Q: The target is a VOC family protein from Anaerococcus: MAVGITFKNGECLDAVDYYCEVFDLEKPKTIFKYSDFKEFKHPEKIKNRIYLTYLEIYGNKIYMQDTTIDENLSNGNNVKIVIETSADDLYKSYMNFRKDSRVIMEPQKVNSKLLTTLVDKYDIGWQFIADLPK

The starting binder is a nanobody: QVQLQESGGGLVQPGGSLRLSCAASGSISGFDELGWYRQPPGKQREWVATIDSDDDTYYADSVKGRFAISRDNAKNTVYLQMNDLKPEDTAVYYCNAYGTTEDSWGQGTQVTVSS

Structure prediction before any mutation:
Amino acid sequence: MAVGITFKNGECLDAVDYYCEVFDLEKPKTIFKYSDFKEFKHPEKIKNRIYLTYLEIYGNKIYMQDTTIDENLSNGNNVKIVIETSADDLYKSYMNFRKDSRVIMEPQKVNSKLLTTLVDKYDIGWQFIADLPK
Amino acid sequence: QVQLQESGGGLVQPGGSLRLSCAASGSISGFDELGWYRQPPGKQREWVATIDSDDDTYYADSVKGRFAISRDNAKNTVYLQMNDLKPEDTAVYYCNAYGTTEDSWGQGTQVTVSS
């Protein structure tokens, strides 16, 4: 299974750059725009919007795209991207996210697990879970 | 708000060592996280290491096994021991103290690793 994120206001490419900084990733080499698909009619204003790209974040493929109609996209708070990774990776993500994010749960130690939850500046919910080092 | 002052930076050859110190104007024992960031030339600031209130430590992949963060609450000082330094470790290093009511940063100290 893979995860998909849809952005409004044409923000996908900016979000890709932001996540590359947060997760210390190289930018994707292949990015498909809506204008790359000649068989689909689209308004001129969205031709440069991102149809599809992805990042690999701690071994998970996260697909990203722009919506074609901003009014059809609604931000929710009841779904989160949950990533299980190392405690070091959890702290990297938390420390890099926290200045631009709403921290829901600062890193907490529960039953030999480390957990943190935040909502980033694109209203995307993240949770990171790690085993504590012994 | 606590004031943080870094020291110990300098010019060092590859493979060398430096110990950075971050002196705080007040108690550091009440902060949730104490840490180091760095900003390499022409790049954005990146996280390096954190020590939490339980003295557990966490490191960026690029520095694991070479750097060690520690603290001395009696001296209100945070340390970063940097060993086996590489040219890619060249950066301005910043100390950070984070807690419920405070997010404090130092002014930075330059570390240059060059032959």
């Amino acid at each position: 299974m893979a995860v998909g994120i849809t952005f409004k206001n044409g923000e996908c490419l900016d979000a890709v750059d932001y996540y590359c900084e947060v997760f210390d990733l190289e930018k994707p080499k292949t990015i498909f725009k809506y204008s790359d698909f000649k068989e689909f009619k689209h308004p001129e204003k969205i031709k440069n919007r991102i149809y599809l790209t992805y990042l690999e974040i701690y071994g998970n493929k996260i697909y990203m795209q722009d919506t074609t109609i901003d009014e059809n996209l609604s931000n929710g708070n009841n779904v989160k991207i949950v990533i299980e990774t190392s405690a070091d990776d959890l702290y990297k993500s938390y420390m890099n996210f926290r200045k631009d994010s709403r921290v829901i749960m600062e890193p907490q130690k529960v039953n030999s697990k480390l957990l943190t939850t935040l909502v980033d500046k694109y209203d995307i919910g993240w949770q990171f879970i790690a085993d504590l080092p012994k | 708000q606590v004031q943080l002052q870094e020291s110990g930076g300098g010019l060092v050859q590859p493979g060398g060592s430096l110990r950075l110190s971050c002196a705080a104007s007040g108690s550091i024992s009440g902060f949730d996280e104490l840490g180091w960031y760095r900003q390499p030339p022409g790049k954005q600031r990146e996280w390096v290491a954190t020590i939490d209130s339980d003295d557990d430590t966490y490191y960026a992949d690029s520095v694991k096994g070479r750097f060690a963060i520690s603290r001395d609450n009696a001296k209100n000082t945070v340390y970063l021991q940097m060993n086996d330094l590489k040219p890619e470790d060249t950066a301005v290093y910043y100390c950070n103290a984070y807690g419920t009511t405070e997010d404090s940063w130092g002014q930075g100290t330059q570390v240059t690793v060059s032959s």

Where do they meet?

A: Mainly along a target helix bearing D88, Y91, M95 and R98, with K109 on a nearby strand. The binder contributes CDR and framework residues, numbered sequentially rather than by an antibody scheme. All structures and binding effects here are computed, not measured. Each variant is compared with the reference, the best design so far.

Q: Imagine the starting binder with D52F, D54N, D56K and Y59F in CDR2. How would its affinity compare?

A: Far lower, by prediction. The aspartates originally form salt bridges with target K109, while the backbone of binder Y59 hydrogen-bonds to target D88. The variant has no reliable pose, but removing the acids and putting a lysine beside K109 plausibly turns attraction into repulsion.

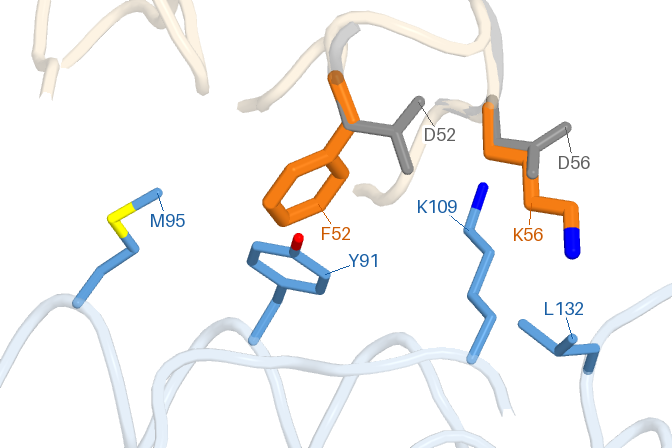
D52F and D56K overlaid on the reference pose near target Y91 and K109, with old side chains gray, new ones orange and target residues blue. In every panel, a dashed line is a polar contact in that particular model; the discussion ignores those that don't recur across predictions.

Q: Suppose someone swaps in Y58D. Is that an upgrade?

A: No, a large predicted downgrade. This CDR2 tyrosine rests against target A87, D88, Y91 and L114. The variant cannot be placed with confidence; aspartate probably leaves that surface uncovered and brings negative charge close to D88.

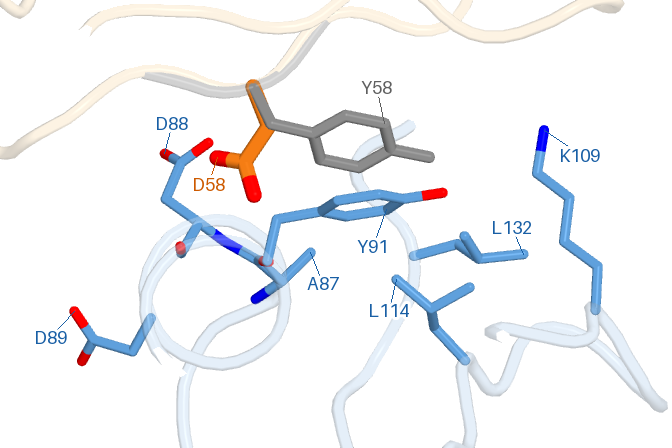
Y58D overlaid on the reference pose beside target A87, D88, Y91 and L114.

Q: Tighter or looser binding after D56Y?

A: Tighter, in the prediction. Position 56 gives up its salt bridge to target K109, and the ring lies against K109, L132 and P133. Binder D52 and D54 still pair with the lysine, so covering nonpolar surface may be worth more than another charge. Elsewhere, binder Y37 gains a hydrogen bond to target R98, and binder D61 a salt bridge to target K92. This variant becomes the reference.

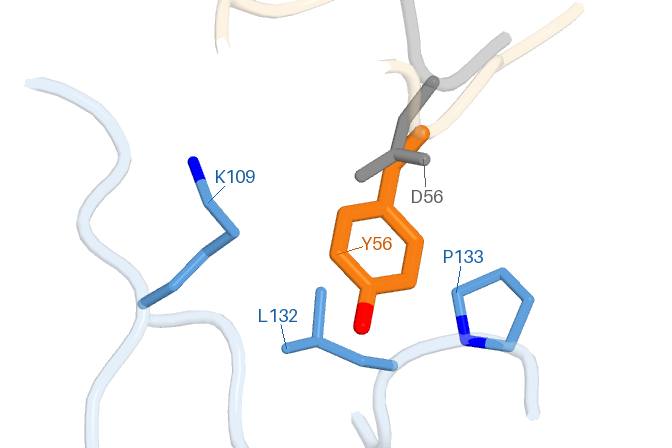
D56Y with target K109, L132 and P133.

Q: Does Y56V leave affinity intact?

A: No, predicted affinity drops. Valine still meets target K109 and P133 but misses L132, suggesting it is too short to span the patch. The recently gained bonds from binder Y37 and D61 disappear too. Y56 stays.

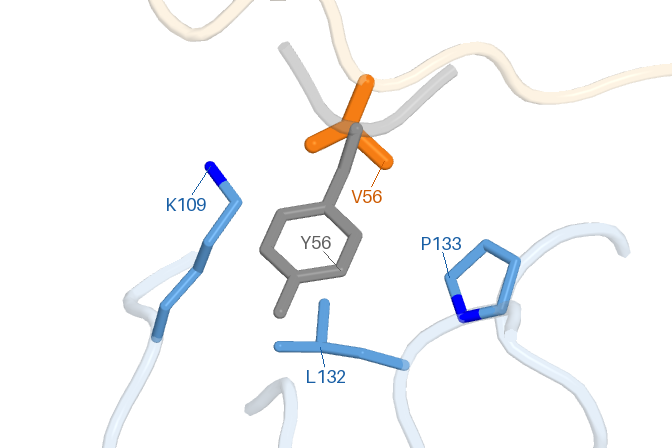
Y56V with target K109, L132 and P133.

Q: Picture the reference with Y56L, Y58F, Y59L and Y98I. How does its affinity compare?

A: It is predicted to be much lower. L56 keeps target K109 but loses L132 and P133, whereas F58 and L59 preserve the earlier contacts. In CDR3, I98 trades a hydrogen bond with target E106 for contact with M95 and R98. Target R98 also switches its salt bridge from binder E33 to D103. Reduced coverage at 56 may contribute, though no replacement is isolated.

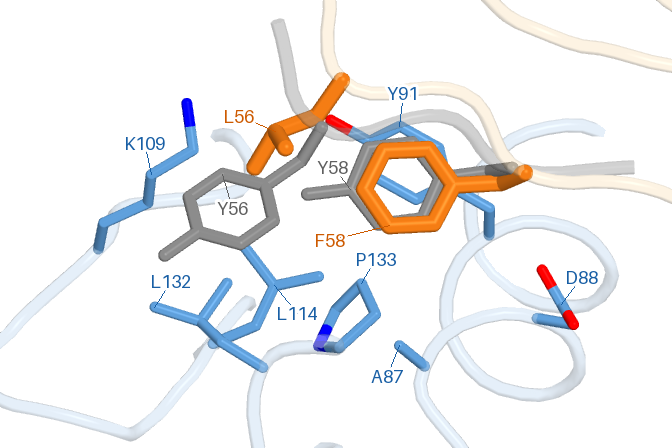
Y58F and Y56L with target Y91, K109, L114, L132 and P133.

Q: Would swapping in T50G, D52E, D54I and Y56F be an upgrade?

A: No, a steep computed downgrade. In the reference, binder T50 touches target Y91, D52 and D54 pair with target K109, and Y56 covers the adjoining patch. No dependable pose emerges for the variant. Glycine removes a side chain, isoleucine removes a charge and glutamate moves one outward, and any of these could hurt.

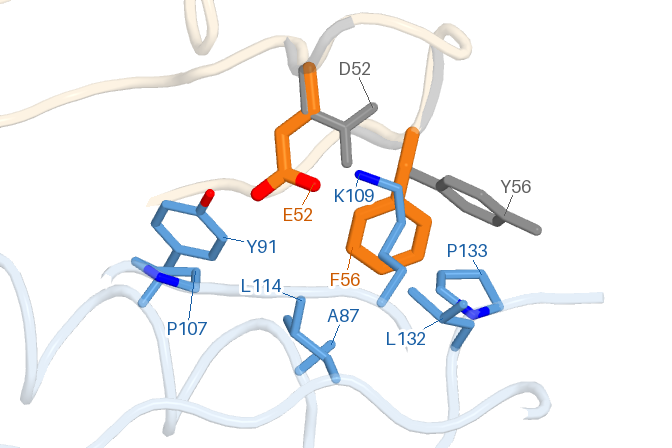
Y56F and D52E overlaid on the reference pose near target K109, L132 and P133.

Q: Tighter or looser with T50W, D52Y, Y56L and Y59D?

A: Far looser, as modelled, and the new contacts are uncertain. Tryptophan may crowd target Y91 where threonine fits, and tyrosine at 52 cannot keep the salt bridge to target K109. Leucine offers less surface at 56, while D59 puts an acid where the backbone meets target D88.

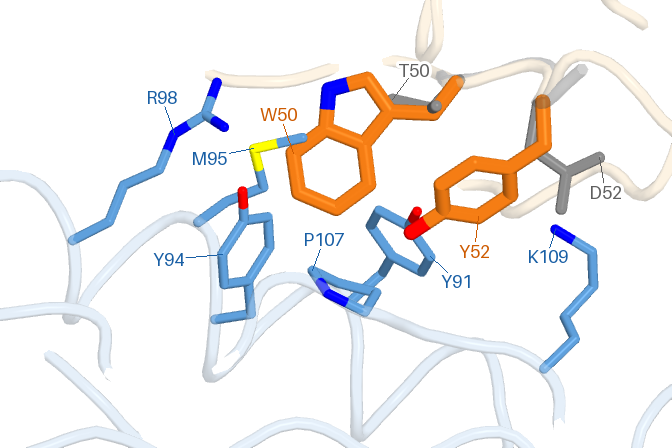
D52Y and T50W overlaid on the reference pose near target Y91, M95 and K109.

Q: Does affinity survive S53T, Y58W, Y59W and Y98L?

A: No, it is predicted to fall sharply. Beforehand, binder S53 only grazes target K109, Y58 sits against target A87, Y91 and L114, and Y59 and Y98 hydrogen-bond to target D88 and E106, respectively. Tryptophan might be too bulky at 58, and leucine lacks the hydroxyl at 98, but without a trustworthy pose the cause stays open.

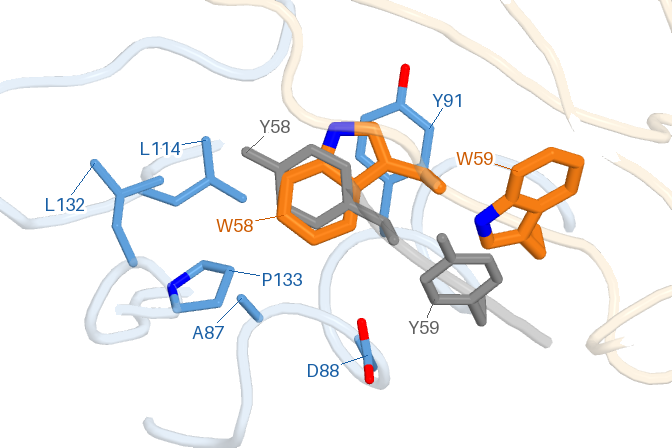
Y58W and Y59W with target A87, D88, Y91 and L114.

Q: Imagine a version differing only by E33Y, Y98F, G99I and T100S. Where would its affinity stand?

A: Higher than the reference, by prediction. In CDR1, E33 hydrogen-bonds to target Y91 and pairs with R98, but sits near the like-charged E106. Y33 instead hydrogen-bonds to target Y94 and leans against Y94 and M95, while binder D103 takes over the salt bridge to R98. Binder F98 still touches target E106 without the hydrogen bond, and I99 and S100, like their predecessors, make no steady contact.

A ring against the helix and less charge repulsion could explain the gain, although the replacements arrive together. All four are carried forward with Y56 as the new reference.

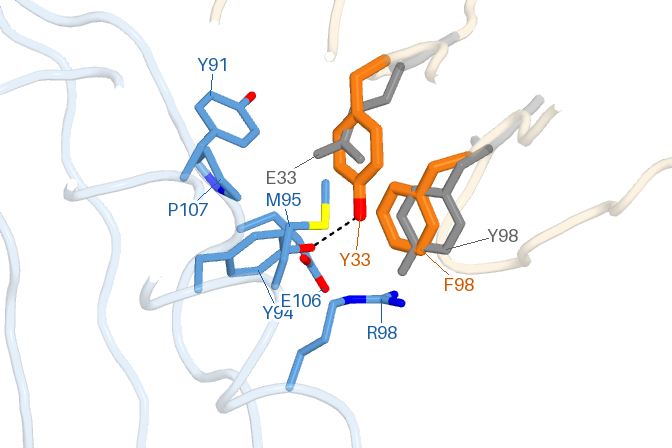
E33Y and Y98F with target Y91, Y94, M95, R98 and E106.

Q: Suppose Y58M goes in. Is that an upgrade?

A: No, a major predicted downgrade. Binder Y58 now contacts target A87, Y91, L114 and P133, and the methionine variant finds no convincing pose. Since both aspartate and methionine fare badly, this spot seems to need the shape of a flat ring as well as nonpolar character.

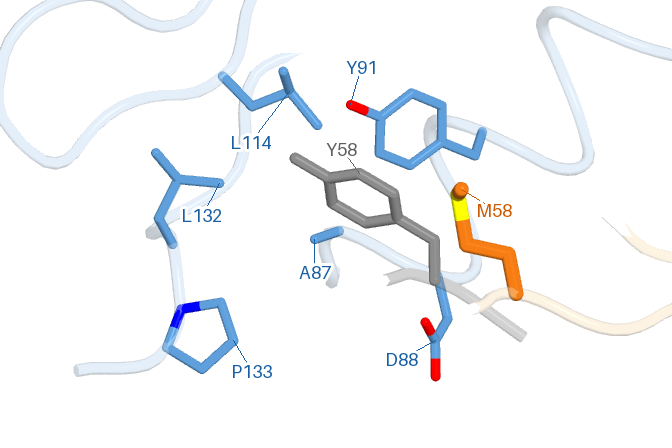
Y58M with target A87, Y91, L114 and P133.

Q: Tighter or looser after S53V, Y56S, T57S and Y58F?

A: Much looser is the prediction. S56 hydrogen-bonds to target K109 but leaves L132 and P133, and F58 retains target A87 and Y91 while losing L114 and P133. The faint contacts at binder positions 53 and 57 dwindle further. The new hydrogen bond apparently cannot make up for the lost nonpolar contact.

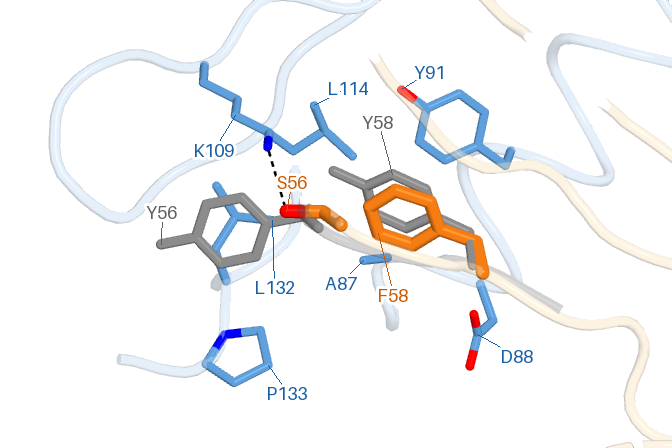
Y58F and Y56S with target Y91, K109, L114, L132 and P133.

Q: Does D52G leave affinity intact?

A: No, computed affinity drops steeply. Glycine removes the carboxylate that pairs with target K109, and the binder can no longer be placed reliably. This lone replacement suggests that the salt bridge at 52 matters more than the one given up at 56, though added loop flexibility could also contribute.

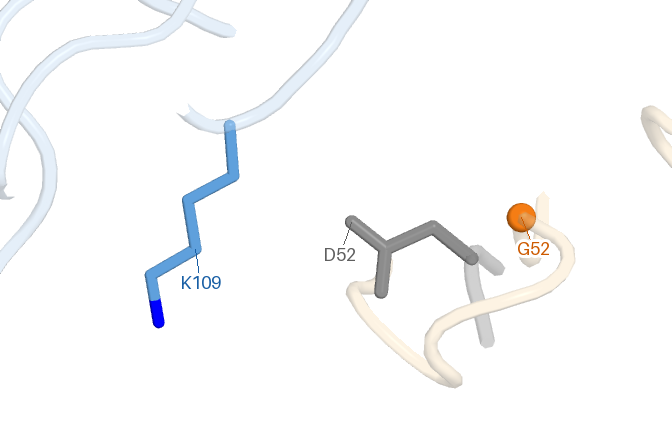
D52G with target K109.

Q: Consider the reference with Y56L, Y58F, F98Y and T101R. How would affinity compare?

A: Far lower, as predicted. L56 only brushes target K109 and L132, and F58 loses target L114. Binder Y98 regains a hydrogen bond to target E106, which R101 just reaches. Binder Y33 shifts its hydrogen bond from target Y94 to the backbone of P107. Weaker CDR2 packing may outweigh the added CDR3 contacts.

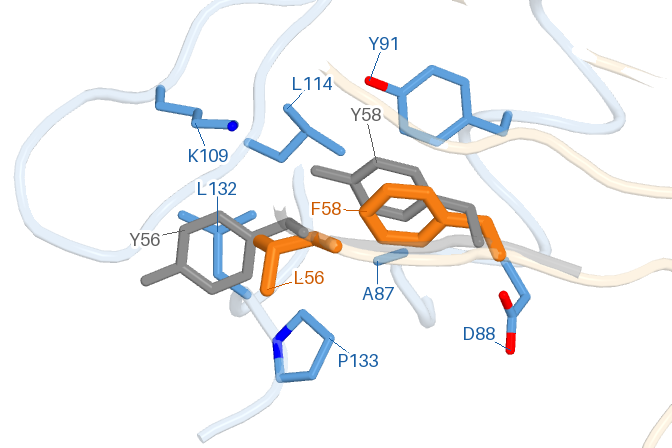
Y58F and Y56L with target Y91, K109, L114 and L132.

Q: Would D52Y, Y59R, F98L and D103S make an upgrade?

A: No, a large downgrade is expected. The replacements remove the acids that pair with target K109 and R98, along with the ring against E106. Position 59 binds through its backbone, so arginine's effect is hard to judge. No clear pose emerges, but losing binder D52 is a plausible cause, given D52G.

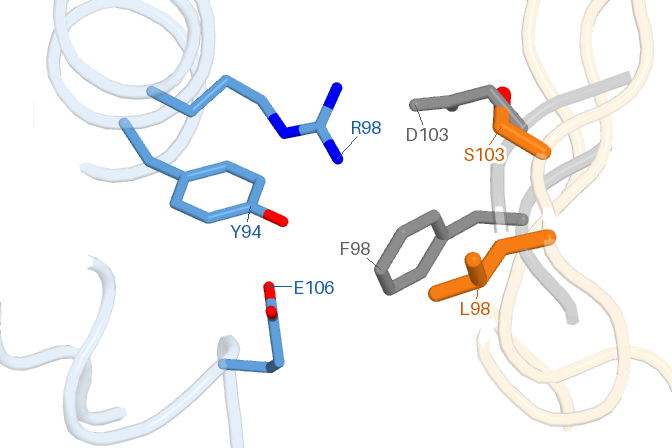
F98L and D103S overlaid on the reference pose near target Y94, R98 and E106.

Q: Tighter or looser with Y33V?

A: Far looser, by prediction. Tyrosine hydrogen-bonds to target Y94 and lies against Y94 and M95, whereas valine merely skims Y91 and M95. The salt bridge from binder D61 to target K92 also goes. This supports a role for Y33 itself, without separating its ring from its hydroxyl.

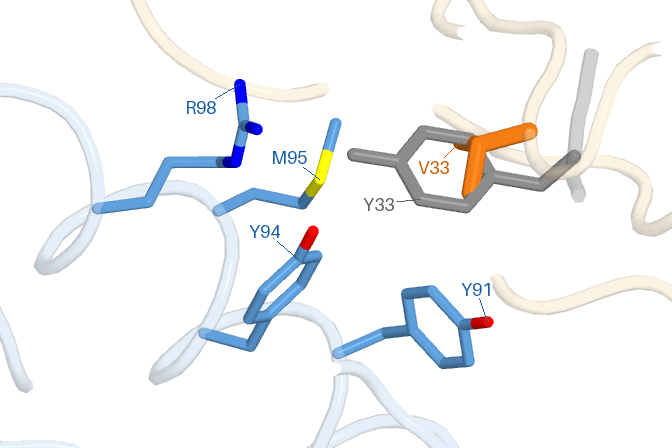
Y33V with target Y91, Y94 and M95.

Q: Is affinity preserved with Y33D, D52Q, Y58D and F98A?

A: No, predicted affinity falls a long way. The binder loses the rings that meet target Y94, Y91 and E106, plus a charge facing K109. The new contacts cannot be assigned, but the result agrees with the single replacements at 33, 52 and 58.

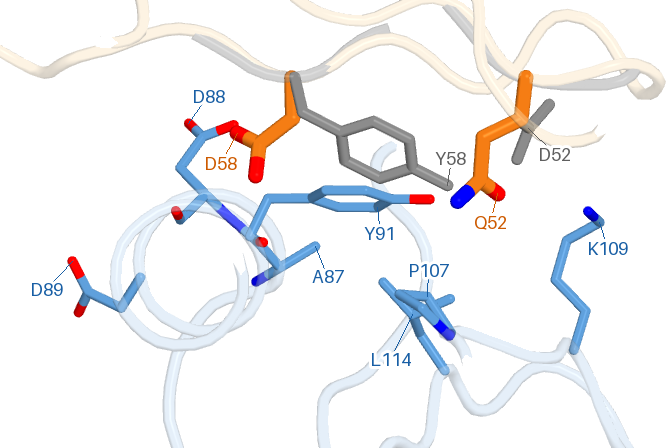
Y58D and D52Q overlaid on the reference pose near target D88, Y91, K109 and L114.

Q: Imagine Y56F as the only difference. How does affinity compare?

A: Roughly unchanged, in the prediction. Phenylalanine covers target K109, L132 and P133 as tyrosine does, so the ring appears to do the work and the hydroxyl adds little. The reference keeps Y56.

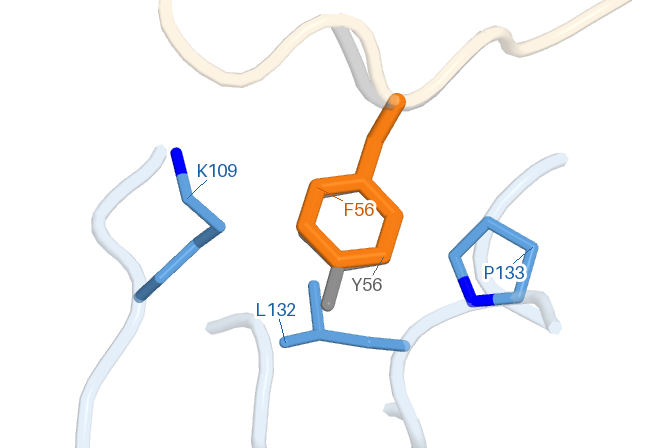
Y56F with target K109, L132 and P133.

Q: Which design comes out best overall?

A: The one carrying E33Y, D56Y, Y98F, G99I and T100S. It is predicted to bind far better than the start, with moderate confidence in its modelled interface. Its sequence is: QVQLQESGGGLVQPGGSLRLSCAASGSISGFDYLGWYRQPPGKQREWVATIDSDDYTYYADSVKGRFAISRDNAKNTVYLQMNDLKPEDTAVYYCNAFISTEDSWGQGTQVTVSS

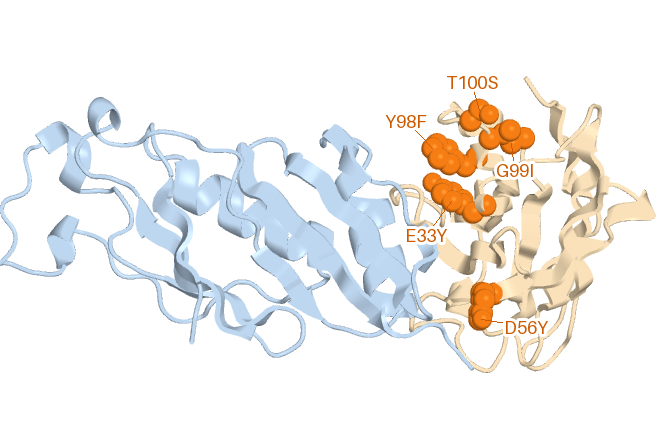
The final complex, with the target pale blue, the binder pale orange and side chains that differ from the start as orange spheres.

Q: What does this target want from a binder?

A: The predictions favor aromatic rings beside well-placed acids. Binder position 56 suits tyrosine or phenylalanine, spanning target K109, L132 and P133. Position 58 favors tyrosine against target A87, Y91 and L114; phenylalanine and tryptophan appear there only in losing combinations, so their own effects are unresolved. Position 33 favors tyrosine against target Y94 and M95. Aspartates at 52 and 54 pair with target K109, with the direct evidence strongest for 52.

Around these, binder W47 rests on the helix, and binder D61, K64 and D103 pair with target K92, D88 and R98, respectively, though none is tested alone. The predictions argue against removing the acid at 52, putting small or nonaromatic side chains at 33, 56 or 58, and changing several CDR2 contacts at once.